# Mutations in a nanobody against a Treponema DUF4325 protein

The nanobody covers a surface of the Treponema DUF4325 domain-containing protein where a strand edge runs beside helices, with hydrophobic side chains bordered by charged and polar ones. All structures and binding outcomes here are computed, not measured.

Target: MEYQMDKYGTNITNEEVTSKLSNDIMKIINDTKDEIITLNFGNIKLLSTIAARSIFKPIADKYNLEKMFQRIEMLNVEKDLRVILNHALNSLVSET

Starting nanobody: QVKLQESGGGLVQPGESLTLSCAVSVRSFSTFDLGWYRQAPGKQREMVASIDRFGIRMYLDSVKGRFTVSRDNTKNTVKLQMNSLKPEDTAIYYCNADTEADDIETDYWGQGTQVTVSS

Folding the sequences together gives this model.
Amino acid sequence: MEYQMDKYGTNITNEEVTSKLSNDIMKIINDTKDEIITLNFGNIKLLSTIAARSIFKPIADKYNLEKMFQRIEMLNVEKDLRVILNHALNSLVSET
Amino acid sequence: QVKLQESGGGLVQPGESLTLSCAVSVRSFSTFDLGWYRQAPGKQREMVASIDRFGIRMYLDSVKGRFTVSRDNTKNTVKLQMNSLKPEDTAIYYCNADTEADDIETDYWGQGTQVTVSS
Repeated sequence: MEYQMDKYGTNITNEEVTSKLSNDIMKIINDTKDEIITLNFGNIKLLSTIAARSIFKPIADKYNLEKMFQRIEMLNVEKDLRVILNHALNSLVSET
Repeated sequence: QVKLQESGGGLVQPGESLTLSCAVSVRSFSTFDLGWYRQAPGKQREMVASIDRFGIRMYLDSVKGRFTVSRDNTKNTVKLQMNSLKPEDTAIYYCNADTEADDIETDYWGQGTQVTVSS
């Protein structure tokens, strides 16, 4: 199951966008059970650490973190974006 | 000192498979983000696949569905399973390990292993 992260624009910097993305991803998680969910970042121009955290925090709160991370793959993540995503995810794990 | 040692490269025919392995000599392996990069002659090094410390996998679009990255925190290894190899996959493949020790981001690189897919 592939989900396009640019669905609500290529700049992911505000709560309205991150909330919609988070809700869409949670719905896919609920609807697909054990399928791998591929998040495509191919057209993303801007993603802040705060925004990345806002996408994944609600998902981490609702689901088992370890099992949820095993279901997610990411596609077309450039080096700078990888650093931002890893930093955001690390901050979520350290809160538990 | 952190040392990374790649293995598993070689010469193969199109459509064949290879498994690359990287042994990482470090005590805190589970805190590292790991990745595989490649560099073909005359080209810039590019990220092929990565697996972060939480198990999230990231791929270059052109290898998705053909390559699989995995890690084993008990053996301190990261692997790249490469299936359906194509001539454009020919490159030196490098293991990378990244950490934020003491608020300092530090990258470690292996020496590389050659993968050649005959045309």

Numbering is sequential along each chain, not by an antibody scheme. At the start, the binder's CDR2 loop pairs with the backbone of target Met74 and Asn76, while its CDR1 and CDR3 reach the helix bearing target Lys79, Arg82 and Asn86. Each variant is made from, and compared with, the incumbent, the best design so far.

Variant 1. Binder Asp33, which hydrogen-bonds to target Asn86, changes to Leu. Predicted binding is about the same, and the incumbent stays. Leu packs against target Arg82 and Asn86, which may offset the missing hydrogen bond.

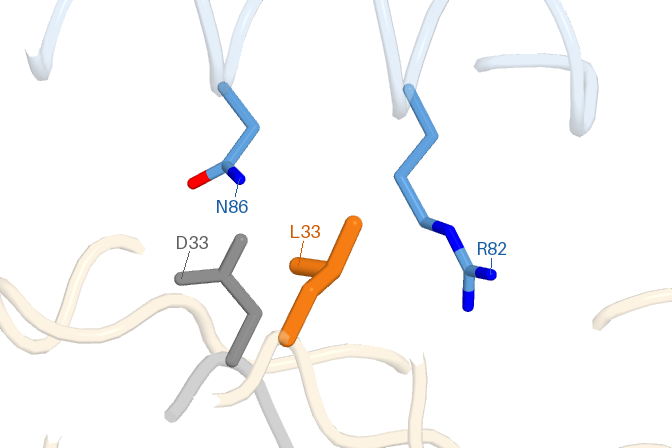
Asp33 to Leu beside target Arg82 and Asn86, with the old side chain gray, the new one orange and target residues blue. In every panel, a dashed line is a polar contact in that particular model; only those that persist from model to model count as bonds in the text.

Variant 2. Two CDR3 mutations come together, Glu100 to Leu and Asp107 to Tyr. Glu100 grazes target His87 and Asn90, and Asp107 forms a salt bridge with target Lys79. The result is a predicted loss. The binder has no reliable placement; removing the salt bridge may contribute, but the two effects cannot be separated.

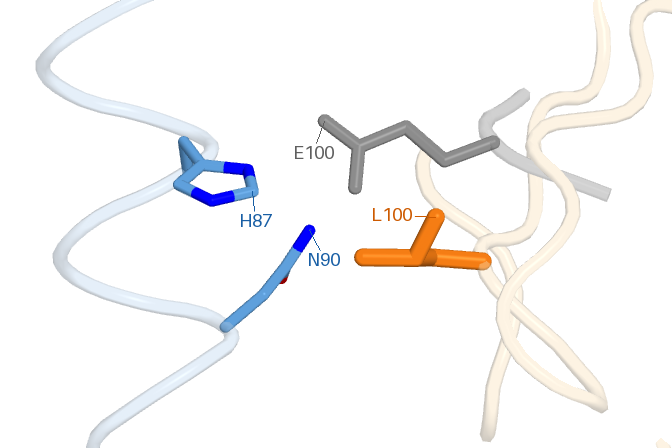
Glu100 to Leu, with target His87 and Asn90.

Variant 3. Binder Met58, lying against target Met74, Val77, Arg82 and Leu85, becomes Phe. Predicted binding is stronger, and this becomes the incumbent. Phe keeps the first three contacts, while binder Asp33 gains a salt bridge to target Arg82. A rigid ring probably fits the space between strand and helix better than flexible Met.

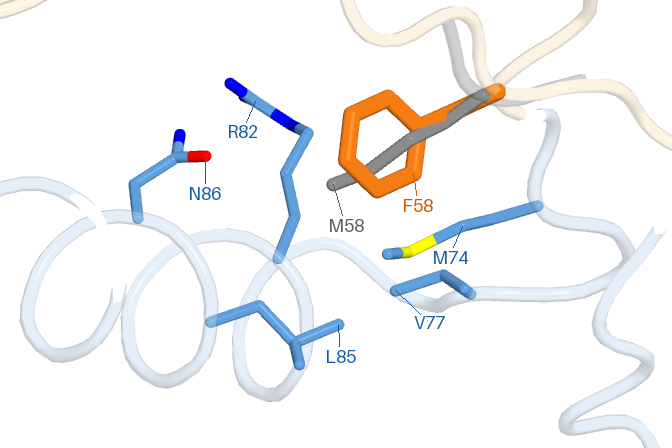
Met58 to Phe among target Met74, Val77, Arg82, Leu85 and Asn86.

Variant 4. The binder takes Ile56 to Ser and Asp98 to Glu. Ile56 rests on target Phe69 and Met74, and Asp98 pairs with target Arg82. A large predicted loss follows, leaving no dependable model of the complex. Small, polar Ser may cover the hydrophobic patch poorly, or the longer Glu may misplace its charge.

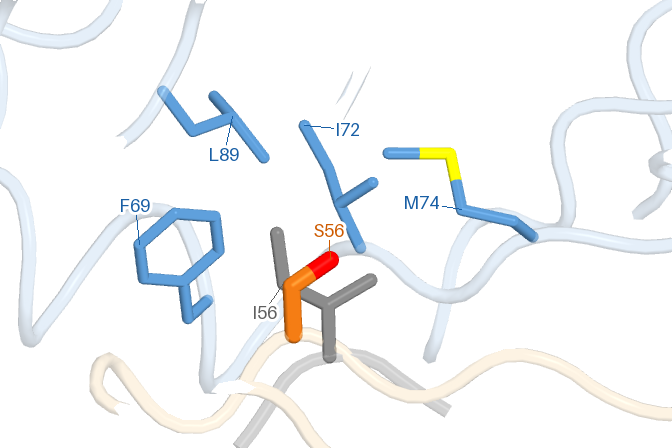
Ile56 to Ser, with target Phe69, Ile72, Met74 and Leu89.

Variant 5. Binder Ile56, on the same patch, changes to Asp, and Arg57 to Lys. Arg57 forms a salt bridge with target Glu73 and hydrogen bonds with the backbone of target Gln70 and Met74. Predicted binding is far weaker, and the binder's position is uncertain. Burying an acid is plausibly costly, though Lys also offers fewer hydrogen-bonding options than Arg.

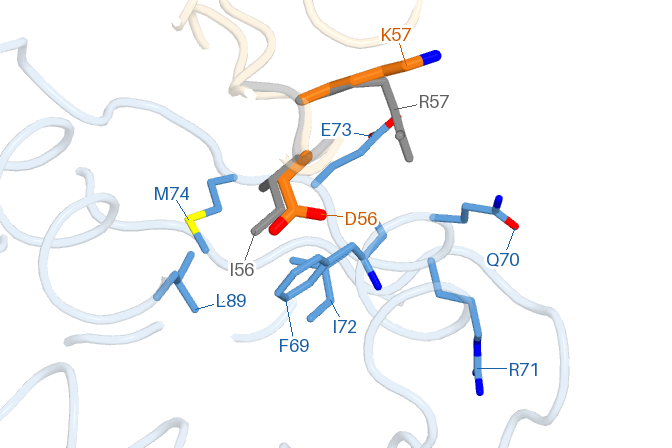
Ile56 to Asp and Arg57 to Lys, laid onto the incumbent's pose, near target Phe69, Gln70, Glu73 and Met74.

Variant 6. Binder Asp33, now bonded to target Arg82 and Asn86, is lengthened to Glu. Predicted binding weakens. Glu keeps both partners and new hydrogen bonds form elsewhere, but binder Asp98 loses its salt bridge to target Arg82, and binder Glu100 leaves target His87. The longer acid may disturb this polar network.

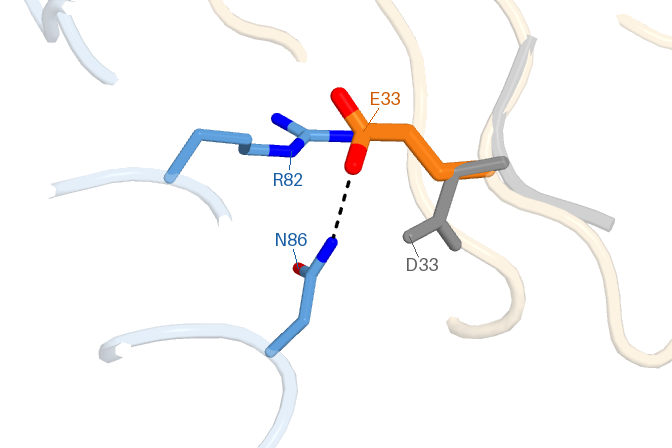
Asp33 to Glu, with target Arg82 and Asn86.

Variant 7. Binder Ile56, against target Phe69 and Met74, becomes Leu. There is essentially no predicted change, so Ile stays. Leu also reaches target Ile72, but some hydrogen bonds elsewhere disappear, perhaps cancelling the added packing.

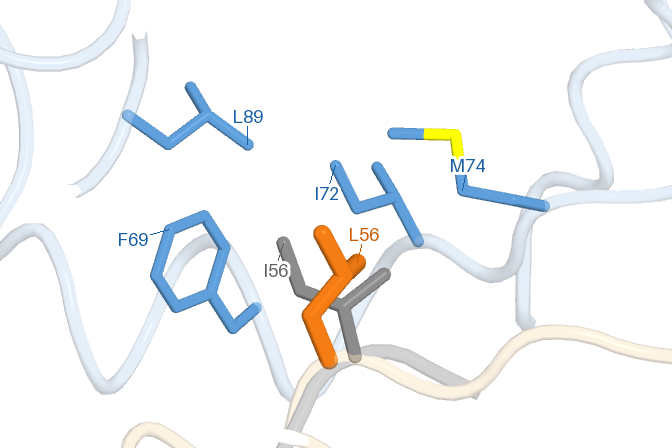
Ile56 to Leu beside target Phe69, Ile72, Met74 and Leu89.

Variant 8. Binder Asp52, which only brushes target Asn86 and Leu89, changes to Ala. This brings a predicted gain and is carried forward with Phe58. Ala itself makes little contact, but binder Met47 now meets target Arg82, binder Phe58 meets target Asn86, and binder Arg57 bonds to the backbone of target Phe69. Binder Asp33 and Asp98 lose their salt bridges to target Arg82. Removing an acid near a hydrophobic surface may let CDR2 settle more favorably.

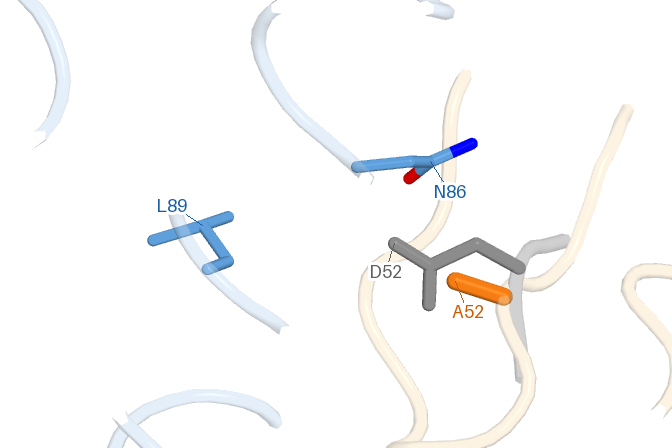
Asp52 to Ala, with target Asn86 and Leu89.

Variant 9. The binder takes Phe54 to Trp and Ile56 to Arg. Phe54 touches target Phe69, Asn90 and Val93, while Ile56 now touches target Phe69, Ile72, Met74 and Leu89. The predicted loss is large. Trp keeps its position's contacts and adds target Glu66, whereas Arg leaves target Ile72 and Met74 and hydrogen-bonds to Asn86 and Asn90. Charge in the hydrophobic patch is a likely cause, although Trp cannot be cleared.

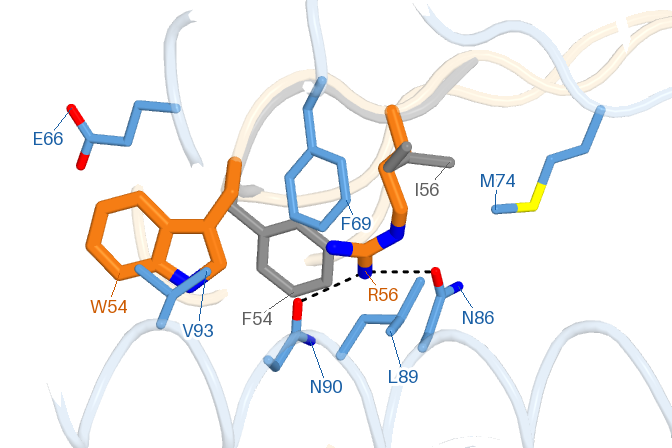
Phe54 to Trp and Ile56 to Arg, with target Glu66, Phe69, Met74, Asn86, Leu89, Asn90 and Val93.

Variant 10. Binder Phe32, a CDR1 residue with no consistent target contact, becomes Tyr. Predicted binding holds level, and the mutation is not kept. Tyr makes no lasting contact either, so its hydroxyl apparently adds little here.

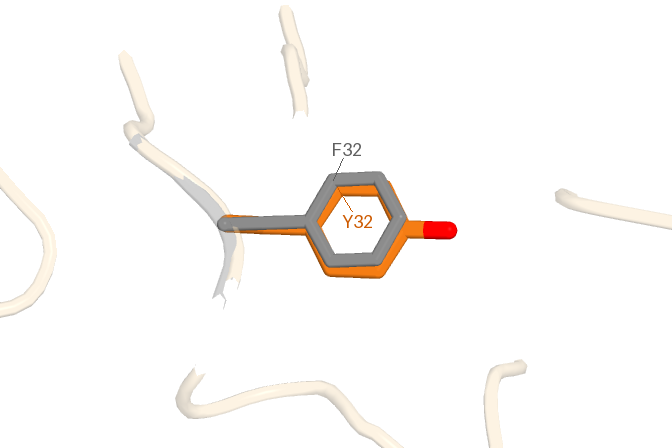
Phe32 to Tyr, with no target residue close enough to draw.

Variant 11. Binder Phe58, nestled against target Met74, Val77, Arg82 and Asn86, changes to Asp. Predicted binding is much weaker, and no clear binding mode emerges. Despite the nearby target Arg82, a short acid probably cannot replace the ring's nonpolar packing.

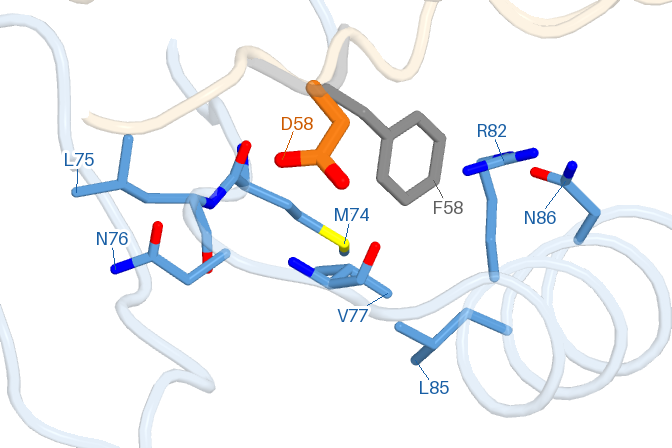
Phe58 to Asp, laid onto the incumbent's pose, near target Met74, Val77, Arg82 and Asn86.

Variant 12. Binder Phe58, with those same neighbors, becomes Leu. The outcome is a large predicted loss. Leu still touches target Met74, Val77 and Arg82 but not Asn86, and binder Met47, Ile56 and Arg57 each lose a contact. Hydrophobicity alone seems insufficient, so the ring's reach and shape likely matter.

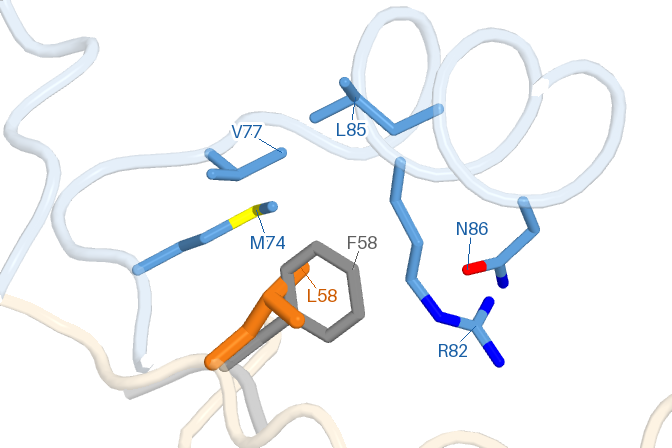
Phe58 to Leu among target Met74, Val77, Arg82, Leu85 and Asn86.

Variant 13. Binder Arg57 changes to His. Arg pairs with target Glu73 and bonds to the backbone of target Phe69, Gln70 and Met74. Binding is predicted to be weaker. His retains only the backbone-to-backbone bond with target Met74, presumably because it is shorter and mostly uncharged.

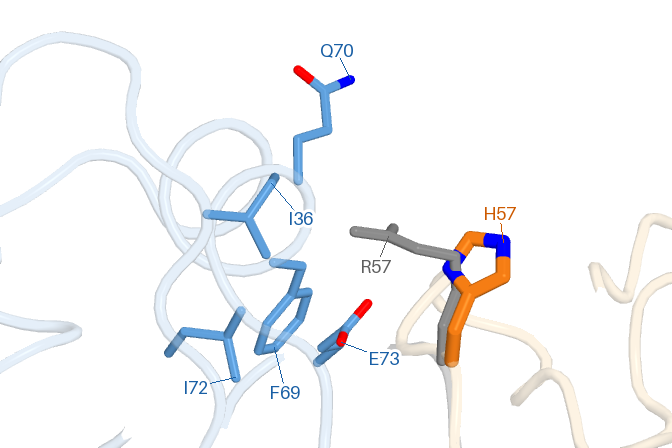
Arg57 to His, with target Phe69, Gln70, Ile72 and Glu73.

Variant 14. Binder Phe54, over target Phe69, Asn90 and Val93, becomes Ile. Predicted binding hardly moves, and Phe is retained. Ile sits against target Phe69 and Leu89, suggesting that an aliphatic side chain can stand in for this ring.

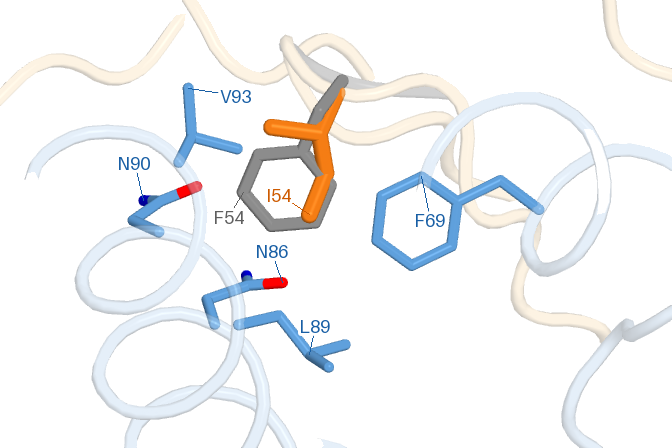
Phe54 to Ile, with target Phe69, Leu89, Asn90 and Val93.

Variant 15. Binder Phe32 to Tyr is combined with Ile56 to Leu. Phe32 has no regular target partner, and Ile56 touches target Phe69, Ile72, Met74 and Leu89. The pair yields a predicted gain and enters the incumbent. Tyr still lacks a stable contact, Leu keeps all but target Leu89, and binder Phe54 gains target Glu66. Each mutation was neutral alone, although Leu56 was tested before Ala52 arrived. The benefit appears to depend on context, and the contacts do not clearly explain it.

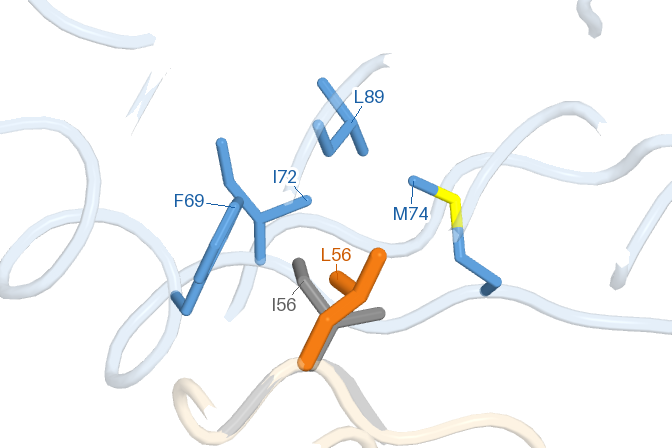
Ile56 to Leu, with target Phe69, Ile72, Met74 and Leu89.

Variant 16. Binder Phe54, now against target Glu66, Phe69, Asn90 and Val93, changes to Lys. Predicted binding is weaker. Lys touches target Leu65, Phe69 and Asn90 and bonds to the backbone of target Asn90 and Leu92, while binder Tyr37 loses its hydrogen bond to target Arg82. The new polar contacts probably fail to repay the lost hydrophobic cover.

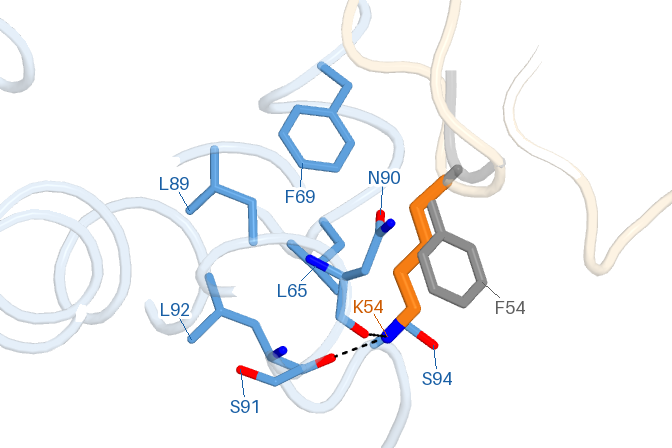
Phe54 to Lys, with target Leu65, Phe69, Asn90 and Leu92.

The best design overall is variant 15, carrying Phe32 to Tyr, Asp52 to Ala, Ile56 to Leu and Met58 to Phe. Its predicted binding is far stronger than that of the starting nanobody, and its interface is modelled with confidence.

Final nanobody: QVKLQESGGGLVQPGESLTLSCAVSVRSFSTYDLGWYRQAPGKQREMVASIARFGLRFYLDSVKGRFTVSRDNTKNTVKLQMNSLKPEDTAIYYCNADTEADDIETDYWGQGTQVTVSS

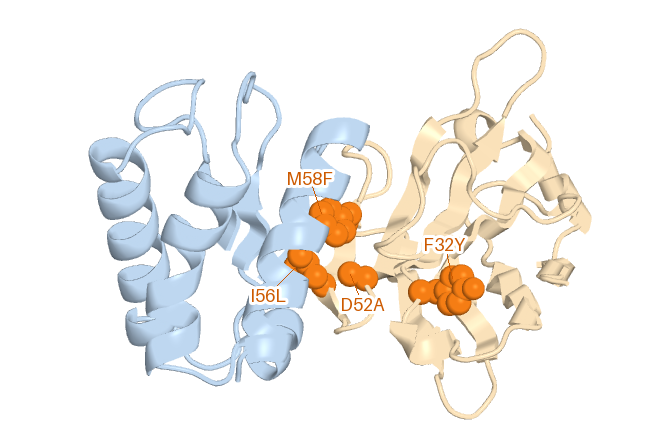
The final complex, with the target pale blue, the binder pale orange and side chains that differ from the start as orange spheres.

Against this target, the predictions favor an interface carried by CDR2, with binder Arg57 and Tyr59 pairing with the backbone of target Met74 and Asn76. Binder position 58 does best with Phe, set between target Met74, Val77 and Arg82. Position 57 favors Arg, which reaches both target Glu73 and the nearby backbone. Positions 54 and 56 suit hydrophobic side chains over target Phe69: Phe or Ile at 54, and Ile or Leu at 56, with Leu doing best alongside binder Tyr32 and Ala52. At 52, small, neutral Ala is preferred to Asp.

The predictions disfavor Leu or Asp at binder position 58, His at 57, Lys at 54 and Glu at 33. Every variant with a polar or charged residue at 56 shows a large predicted loss, though each carries a second mutation. Replacing binder Glu100 and Asp107 together with Leu and Tyr is also disfavored.